# Shaping a nanobody around a tryptophan loop

We begin with a tryptophan, the second of an adjacent pair in an aromatic-rich loop of our target, a bacterial flavodoxin-like domain-containing protein. That loop and a nearby helix form much of the site our nanobody faces.

Here is the target: MAKELVLYFSVYGTSKIVAEEIAKQTGADIREIEPVIPYDSNRDHYNALTRLAKKEHDEDQRPAIKNRIDITAYDRIYLGYSMWWYTFPMIIYTLFEQYDFSGKTIIPFNTHMCSKDGGTYKTIRELAPGQGCSKVCPSQCETRRTIPRRQ

And the starting nanobody: QVQLVESGGGSVQAGGSLRLSCVASGDIRSLNARGWFRQAPGKEREGVAALLALDGYPYYADSVKGRFTVSLDNAKNTVYLQMNSLKPEDTALYYCAASTSDDDDYLSVSRYNYWGQGTQVTVSA

Modelled complex:
């Protein structure tokens, strides 16, 4: 039987809400990607996070992942993230550099406004070549994005 | 250095729908917010919706919440405004705007330094 994992990164909880719903519906295990240096989750400090995220992107940084994530047992991975500066957060690059996704199906979900993935699905294919993915652009983005983000 | 071009305006009866589009070109990687504004005859330009570069959170004026949806197609550098349940008071010239400012007021005109030419939306009773 294929084992499934929901793997997500979330600062404000939007991707967490979607990740939890996917795990509930699929029975998949769920893991958060936890940074060594936590991001400030206070929405009143939004502009500071925006500047930090831009710096990470412009400098091509690899923020460190604090927790050990064992993906070897899973055949299918739902990968959740929000959009940071028109792409996924740089910690997702760290994830793809530290773990071998060869032979696994990756189903990305993002909290981007449901019309497009921002090119991140193409980037995931480039970073994890040889992926078997039946649906790189999952049709669930509208449902996941209607879960309350601020309530 | 950023050019914004709106389209999709038109005339519709109350209760109808329209979708506005805004294509961006130029140095778009510097933009931390994209927004929609409107100006009715004899009124000041007011913020309608904004979409942020971080976390993708939309902001809406109270008058349009639940009726309008802003979205982004990043591959086409296009921001959309889906306008549903239109009312005559939504009649205005609609502008796409973009910002490089760190100001927290994402619906303030003064935050935005790039503007399109506007597209007319007319909602008849």

Numbering runs sequentially along each chain, with no antibody scheme, making our tryptophan the target's Trp85. Every structure and binding effect here is computed rather than measured, and may be mistaken. Each candidate is built from the running best and compared with it.

## 1. Leucine 54, tyrosine 57 and proline 58

We change leucine 54 to glutamate, tyrosine 57 to aspartate and proline 58 to aspartate, all in CDR2. Leu54 nestles among target Tyr46, Leu49, Thr50 and Trp84, while Tyr57 meets target Arg43 and Pro58 meets target Met113.

Checked in silico, this looks like a large binding downgrade. No reliable pose emerges. Burying charge probably costs dearly, though we cannot single out one mutation.

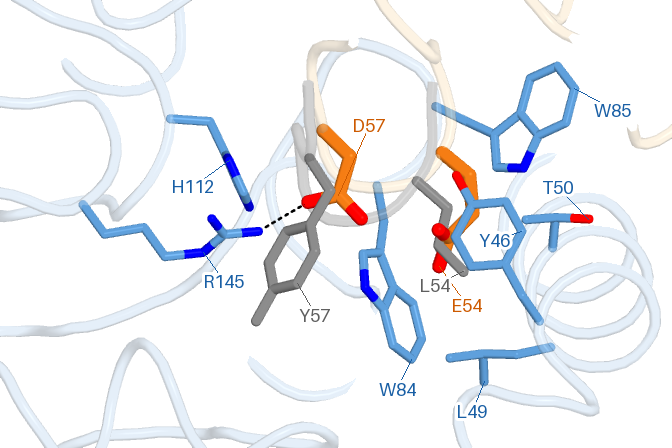
Leucine 54 to glutamate and tyrosine 57 to aspartate, with old side chains gray, new ones orange and target residues, including Tyr46, Leu49 and Trp84, blue. Throughout, dashed lines are the polar contacts of just the one model drawn; the text follows the consensus of the predictions, so the two can differ.

## 2. Tyrosine 106

In CDR3, we change tyrosine 106 to asparagine. The tyrosine leans on target Tyr46 and hydrogen-bonds to target Asn47.

As for the consequences, predicted binding holds, and we keep the starting design. The asparagine finds no lasting partner and CDR2 contacts shift, suggesting the tyrosine contributes little.

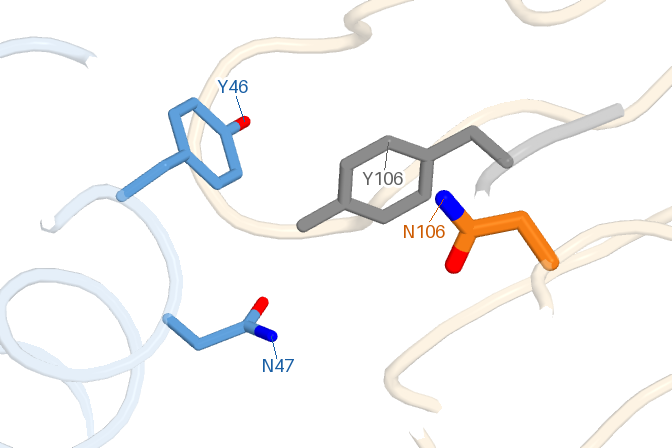
Tyrosine 106 to asparagine, beside target Tyr46 and Asn47.

## 3. Leucine 54

Now we change leucine 54 to isoleucine. Besides its packing, this CDR2 leucine hydrogen-bonds through its backbone to target Tyr46.

Once the mutation is made, the modelled interaction is undermined, and the pose becomes uncertain. Isoleucine is similarly hydrophobic but branches nearer the backbone, so shape probably matters in this pocket.

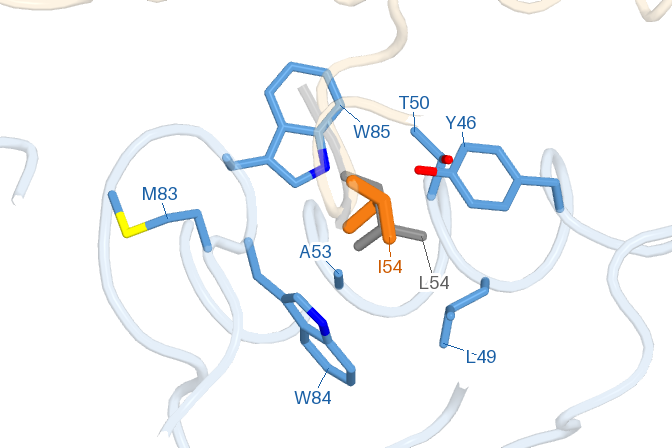
Leucine 54 to isoleucine, among target Tyr46, Leu49, Thr50 and Trp84.

## 4. Asparagine 32

In CDR1, we change asparagine 32 to tyrosine. The asparagine touches only target Trp85.

Assessed against the target, this candidate shows a large gain in predicted affinity and becomes the running best. Tyr32 keeps that contact and reaches Thr50 and Lys54 on the target helix, so its broad ring probably fills the space between loop and helix. Binder Asp55 also moves from target Ser82 and Met83 to Tyr46.

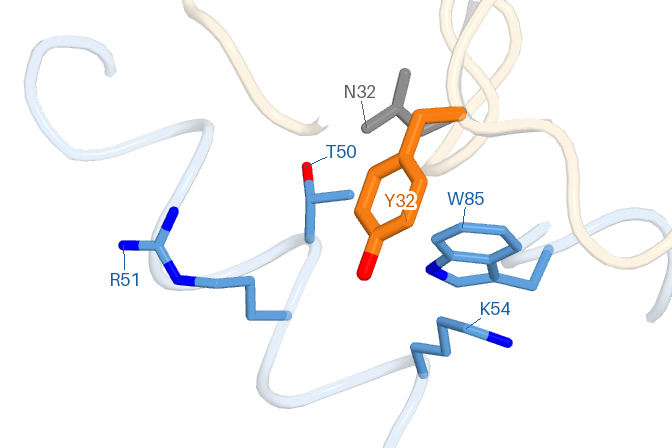
Asparagine 32 to tyrosine, with target Thr50, Lys54 and Trp85.

## 5. Arginine 29

Also in CDR1, we change arginine 29 to tryptophan. The arginine rests against target Tyr86.

Checked computationally, it looks like a wash, so arginine stays. The tryptophan packs against target His57 and Tyr86, and its backbone hydrogen-bonds to target Lys54. Extra contacts do not automatically improve the prediction.

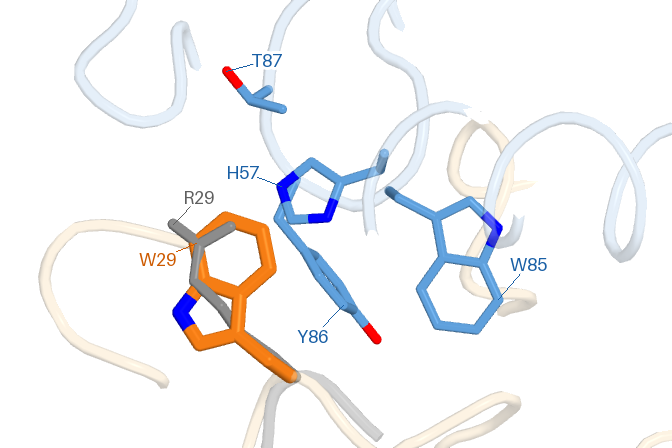
Arginine 29 to tryptophan, near target His57 and Tyr86.

## 6. Aspartate 55

We change aspartate 55 to glutamate in CDR2. The aspartate currently packs against and hydrogen-bonds to target Tyr46.

Here predicted binding improves, and we carry Glu55 forward. It lies against target Tyr12 and Trp84, hydrogen-bonds to target Ser82 and Trp84, and pairs backbones with target Met83. The charge is unchanged, so the extra methylene probably supplies useful reach.

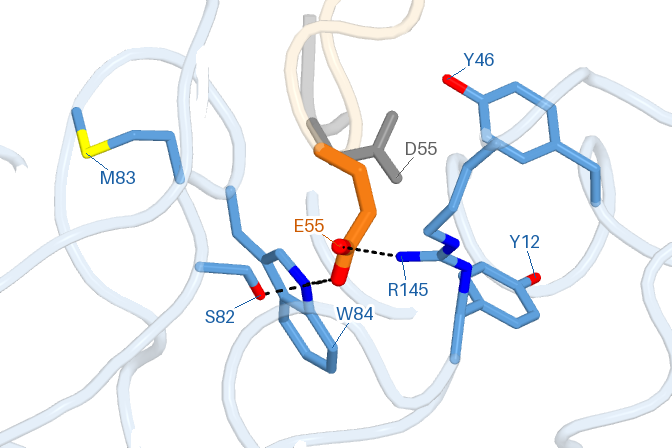
Aspartate 55 to glutamate, with target Tyr12, Ser82, Met83 and Trp84.

## 7. Tyrosine 106

We change tyrosine 106 to aspartate. In the running best, this CDR3 tyrosine only grazes target Tyr46 and Asn47.

With this mutation, the computed interaction is weakened. The aspartate makes no persistent contact, but neither did asparagine, so contacts do not explain the loss. Perhaps another negative charge unsettles an already acidic CDR3.

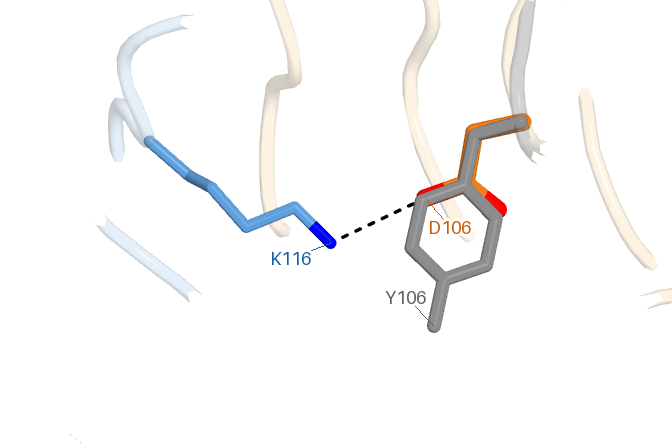
Tyrosine 106 to aspartate, with the old binder laid onto the new pose and target Lys116 drawn.

## 8. Aspartate 102

Staying in CDR3, we change aspartate 102 to tyrosine. The aspartate forms a salt bridge with target Arg51, and its backbone hydrogen-bonds to target Asn47.

Set against the target, the candidate loses predicted affinity. Tyr102 keeps the backbone bond and packs against target Thr50, Arg51 and Trp85, while binder Tyr32 leaves target Lys54 for Tyr46 and Asn47. Here the packing apparently fails to repay the lost salt bridge and rearrangement.

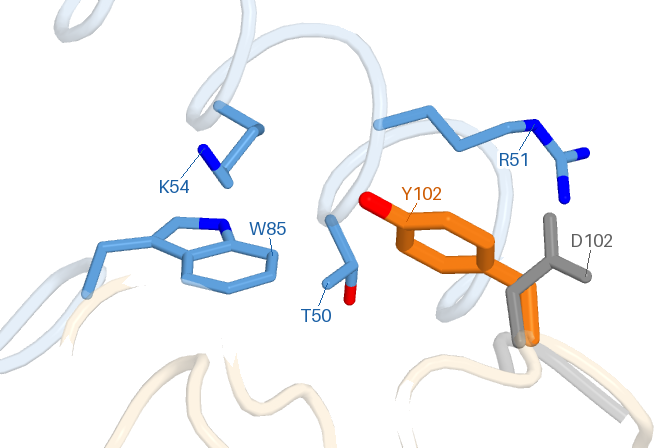
Aspartate 102 to tyrosine, facing target Thr50, Arg51 and Trp85.

## 9. Tyrosine 32

We change tyrosine 32 to asparagine, the original CDR1 residue. The tyrosine spans target Thr50, Lys54 and Trp85.

In silico, this looks like a binding downgrade, so tyrosine stays. Asn32 retains only target Trp85, supporting the idea that reaching the helix is what makes the ring valuable.

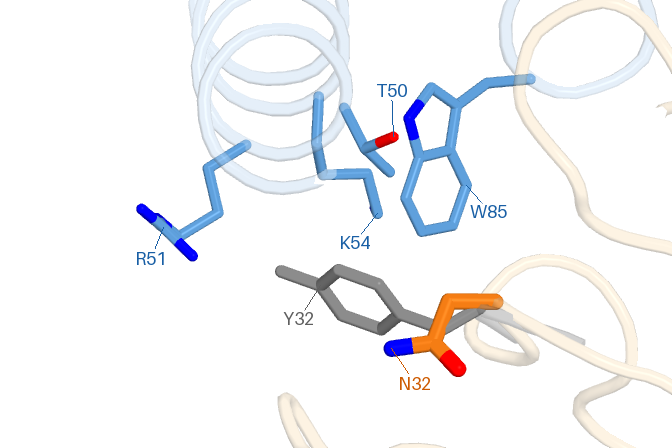
Tyrosine 32 to asparagine, with target Thr50, Lys54 and Trp85.

## 10. Glycine 56

In CDR2, we change glycine 56 to serine. The glycine just brushes target Met83 and Met113.

Predicted binding holds, and we keep glycine. The serine touches target His112 and hydrogen-bonds to target Ser115, while binder Asp73 loses target Lys116. There seems to be room for a small side chain, but little net reward.

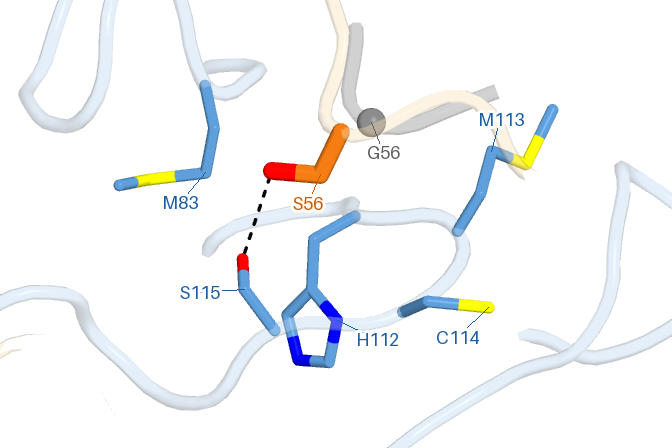
Glycine 56 to serine, near target His112 and Ser115.

## 11. Tyrosine 57, proline 58 and tyrosine 106

We change tyrosine 57 to methionine and proline 58 to lysine in CDR2, and tyrosine 106 to arginine in CDR3. Tyr57 now rests on target Tyr46 and Pro58 on target Met113, while Tyr106 skims target Tyr46 and Asn47.

Once these are made, the modelled interaction is strengthened, and all three enter the running best. Met57 fits against target Tyr12 and Tyr46, Arg106 packs against target Tyr46 and hydrogen-bonds to target Asn47, and Lys58 has no regular partner. Long, flexible side chains may suit these aromatic surfaces, but the credit belongs to the set.

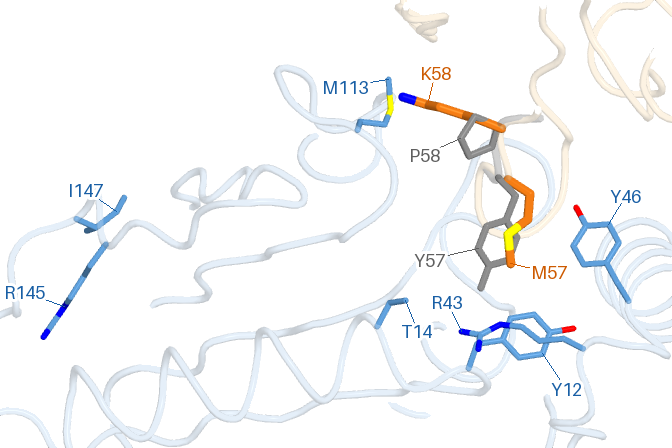
Tyrosine 57 to methionine and proline 58 to lysine, with target Tyr12, Tyr46 and Met113.

## 12. Tyrosine 32, glutamate 55 and methionine 57

We change tyrosine 32 to asparagine, glutamate 55 to aspartate and methionine 57 to tyrosine. Tyr32 bridges the target's helix and Trp85, Glu55 engages target Tyr12 and Ser82 through Trp84, and Met57 touches target Tyr12 and Tyr46.

This candidate shows a large loss in predicted affinity. Asn32 hardly reaches the target, Asp55 keeps only target Ser82 and Met83, and Tyr57 keeps only target Tyr46. Thinner packing across both loops probably adds up.

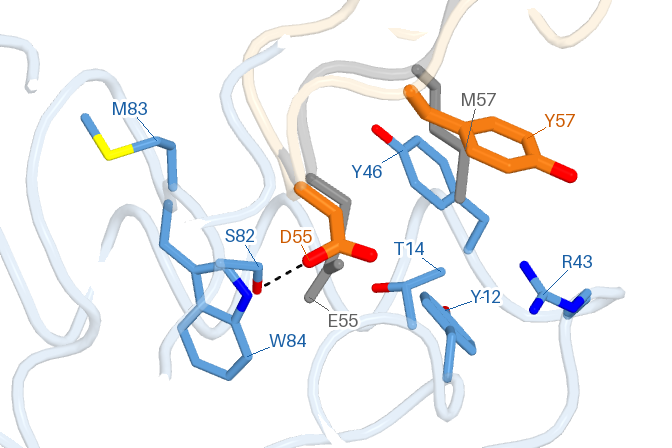
Glutamate 55 to aspartate and methionine 57 to tyrosine, with target Tyr12, Tyr46, Ser82 and Trp84.

## 13. Leucine 52

We change leucine 52 to asparagine. This CDR2 leucine sits against target Tyr46.

Checked computationally, binding looks about the same, and leucine stays. The asparagine touches the same ring, so this contact apparently does not require a hydrophobic side chain.

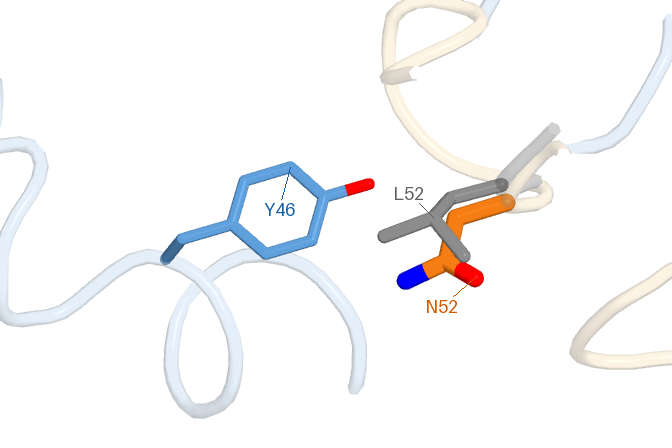
Leucine 52 to asparagine, beside target Tyr46.

## 14. Aspartate 102

We again change aspartate 102 to tyrosine, now with Met57, Lys58 and Arg106 in the binder. The aspartate contacts target Asn47 and forms its salt bridge with target Arg51.

This time predicted binding holds, and we keep aspartate. Tyr102 again covers target Thr50, Arg51 and Trp85, while binder Tyr32 trades target Lys54 and Trp85 for Tyr46 and Asn47. The two rings may compete for one surface, though the contacts leave unclear why the earlier penalty disappears.

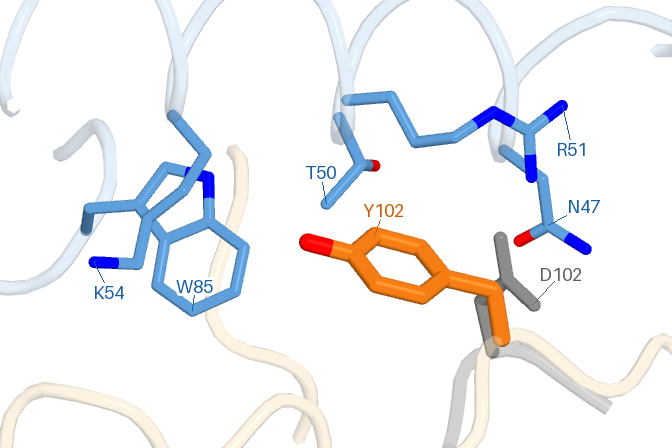
Aspartate 102 to tyrosine, with target Asn47, Thr50, Arg51 and Trp85.

## 15. Serine 30, tyrosine 32 and alanine 53

We change serine 30 to glycine, tyrosine 32 to glutamine and alanine 53 to arginine. In CDR1, Ser30 grazes target Lys54 and Trp85, and Tyr32 spans the target's loop and helix. In CDR2, Ala53 tucks against target Trp85 and Tyr86, pairing backbones with Trp85.

Once these are made, the computed interaction is severely undermined, with no trustworthy pose. Arginine may overcrowd the alanine's niche, and losing the ring probably hurts too, but we cannot separate the effects.

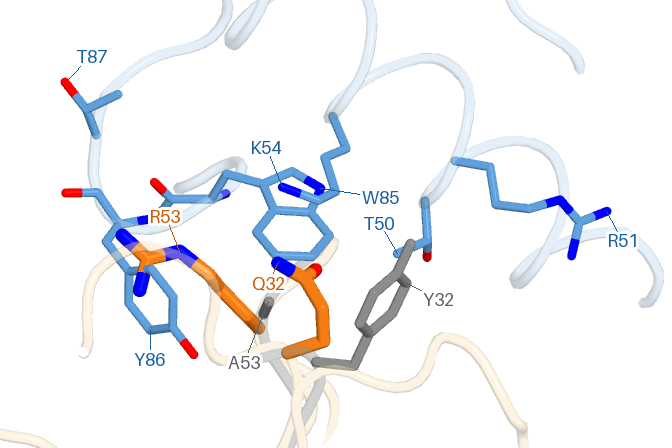
Alanine 53 to arginine and tyrosine 32 to glutamine, laid onto the earlier design's pose near target Thr50, Trp85 and Tyr86.

## 16. Leucine 54

We change leucine 54 to aspartate. The leucine still occupies the pocket lined by target Tyr46, Leu49, Thr50 and Trp84.

Assessed against the target, the candidate suffers a large loss in predicted affinity and has no dependable pose. A short, charged side chain would sacrifice packing and shed its water with little in return. Alongside isoleucine, this suggests the pocket selects for both shape and hydrophobicity.

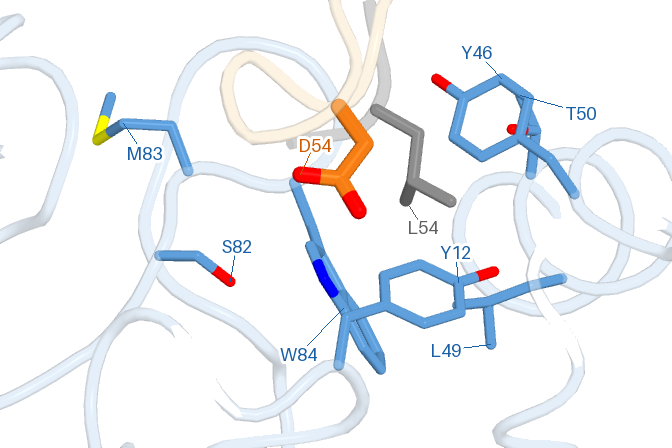
Leucine 54 to aspartate, among target Tyr46, Leu49, Thr50 and Trp84.

## 17. Glutamate 55, glycine 56 and methionine 57

Along CDR2, we change glutamate 55 to aspartate, glycine 56 to alanine and methionine 57 to glycine. Glu55 engages target Tyr12 and Ser82 through Trp84, Gly56 skims target Met83 and His112, and Met57 meets target Tyr12 and Tyr46.

In silico, this looks like a major binding downgrade. Asp55 keeps only target Ser82 and Met83, Ala56 still makes only glancing contact, and Gly57 makes none that lasts. Uncovering the target's aromatic rings is a plausible shared cause.

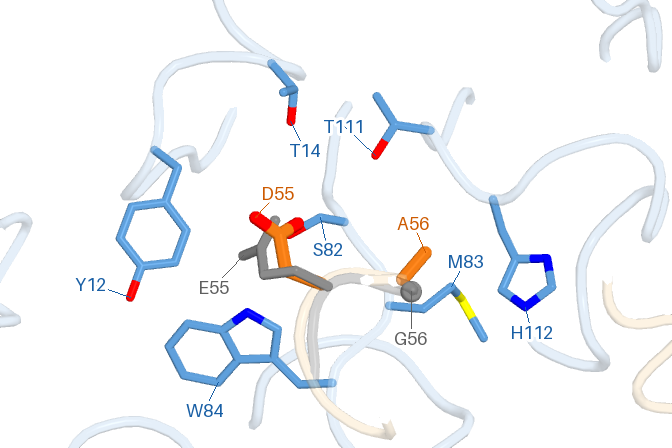
Glutamate 55 to aspartate and glycine 56 to alanine, with target Tyr12, Ser82, Met83 and Trp84.

## 18. Glutamate 55

We change glutamate 55 to aspartate on its own. The glutamate packs against target Tyr12 and Trp84 and hydrogen-bonds with target Ser82, Met83 and Trp84.

Predicted binding worsens, so glutamate stays. Asp55 turns to target Tyr46, and binder Met57 loses target Tyr12. Aspartate can reach target Ser82 in other candidates but never engages Trp84, which probably explains the preference for length.

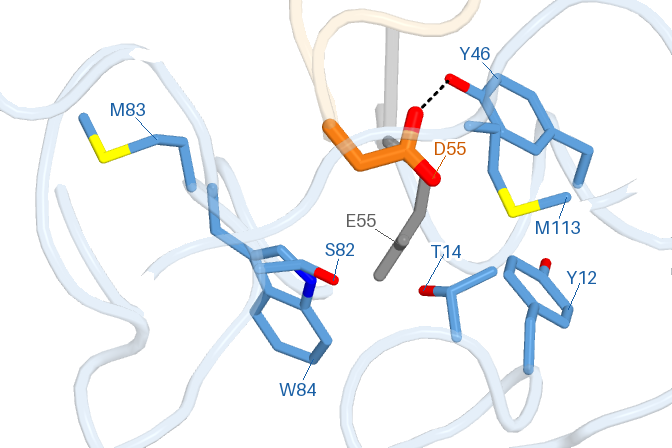
Glutamate 55 to aspartate, with target Tyr12, Tyr46, Ser82 and Trp84.

## What this target wants

The overall best is candidate 11, carrying Tyr32, Glu55, Met57, Lys58 and Arg106. Its modelled interface is confident, and its predicted binding is far better than the starting design's.

Here is its sequence: QVQLVESGGGSVQAGGSLRLSCVASGDIRSLYARGWFRQAPGKEREGVAALLALEGMKYYADSVKGRFTVSLDNAKNTVYLQMNSLKPEDTALYYCAASTSDDDDRLSVSRYNYWGQGTQVTVSA

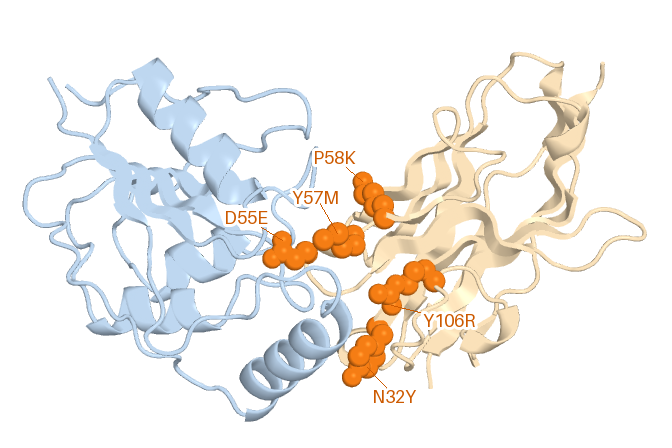
The whole final complex, with the target pale blue, the binder pale orange and side chains that differ from the start as orange spheres.

The predictions favor an interface carried by binder positions 32, 54 and 55. They call for tyrosine at 32, bridging target Trp85 and the helix; leucine at 54, filling the hydrophobic pocket; and glutamate at 55, long enough to engage target Tyr12 and Trp84.

Around that core, they favor Met57, Lys58 and Arg106 as a set. Asp102, paired with target Arg51, matches or beats tyrosine, and a small residue at 53 looks prudent, although that position is never tested alone. Positions 29, 52 and 56 tolerate the single mutations tried, without predicted gain.

Above all, the predictions advise against charge or early branching at 54, shorter side chains at 32 and 55, and aspartate at 106.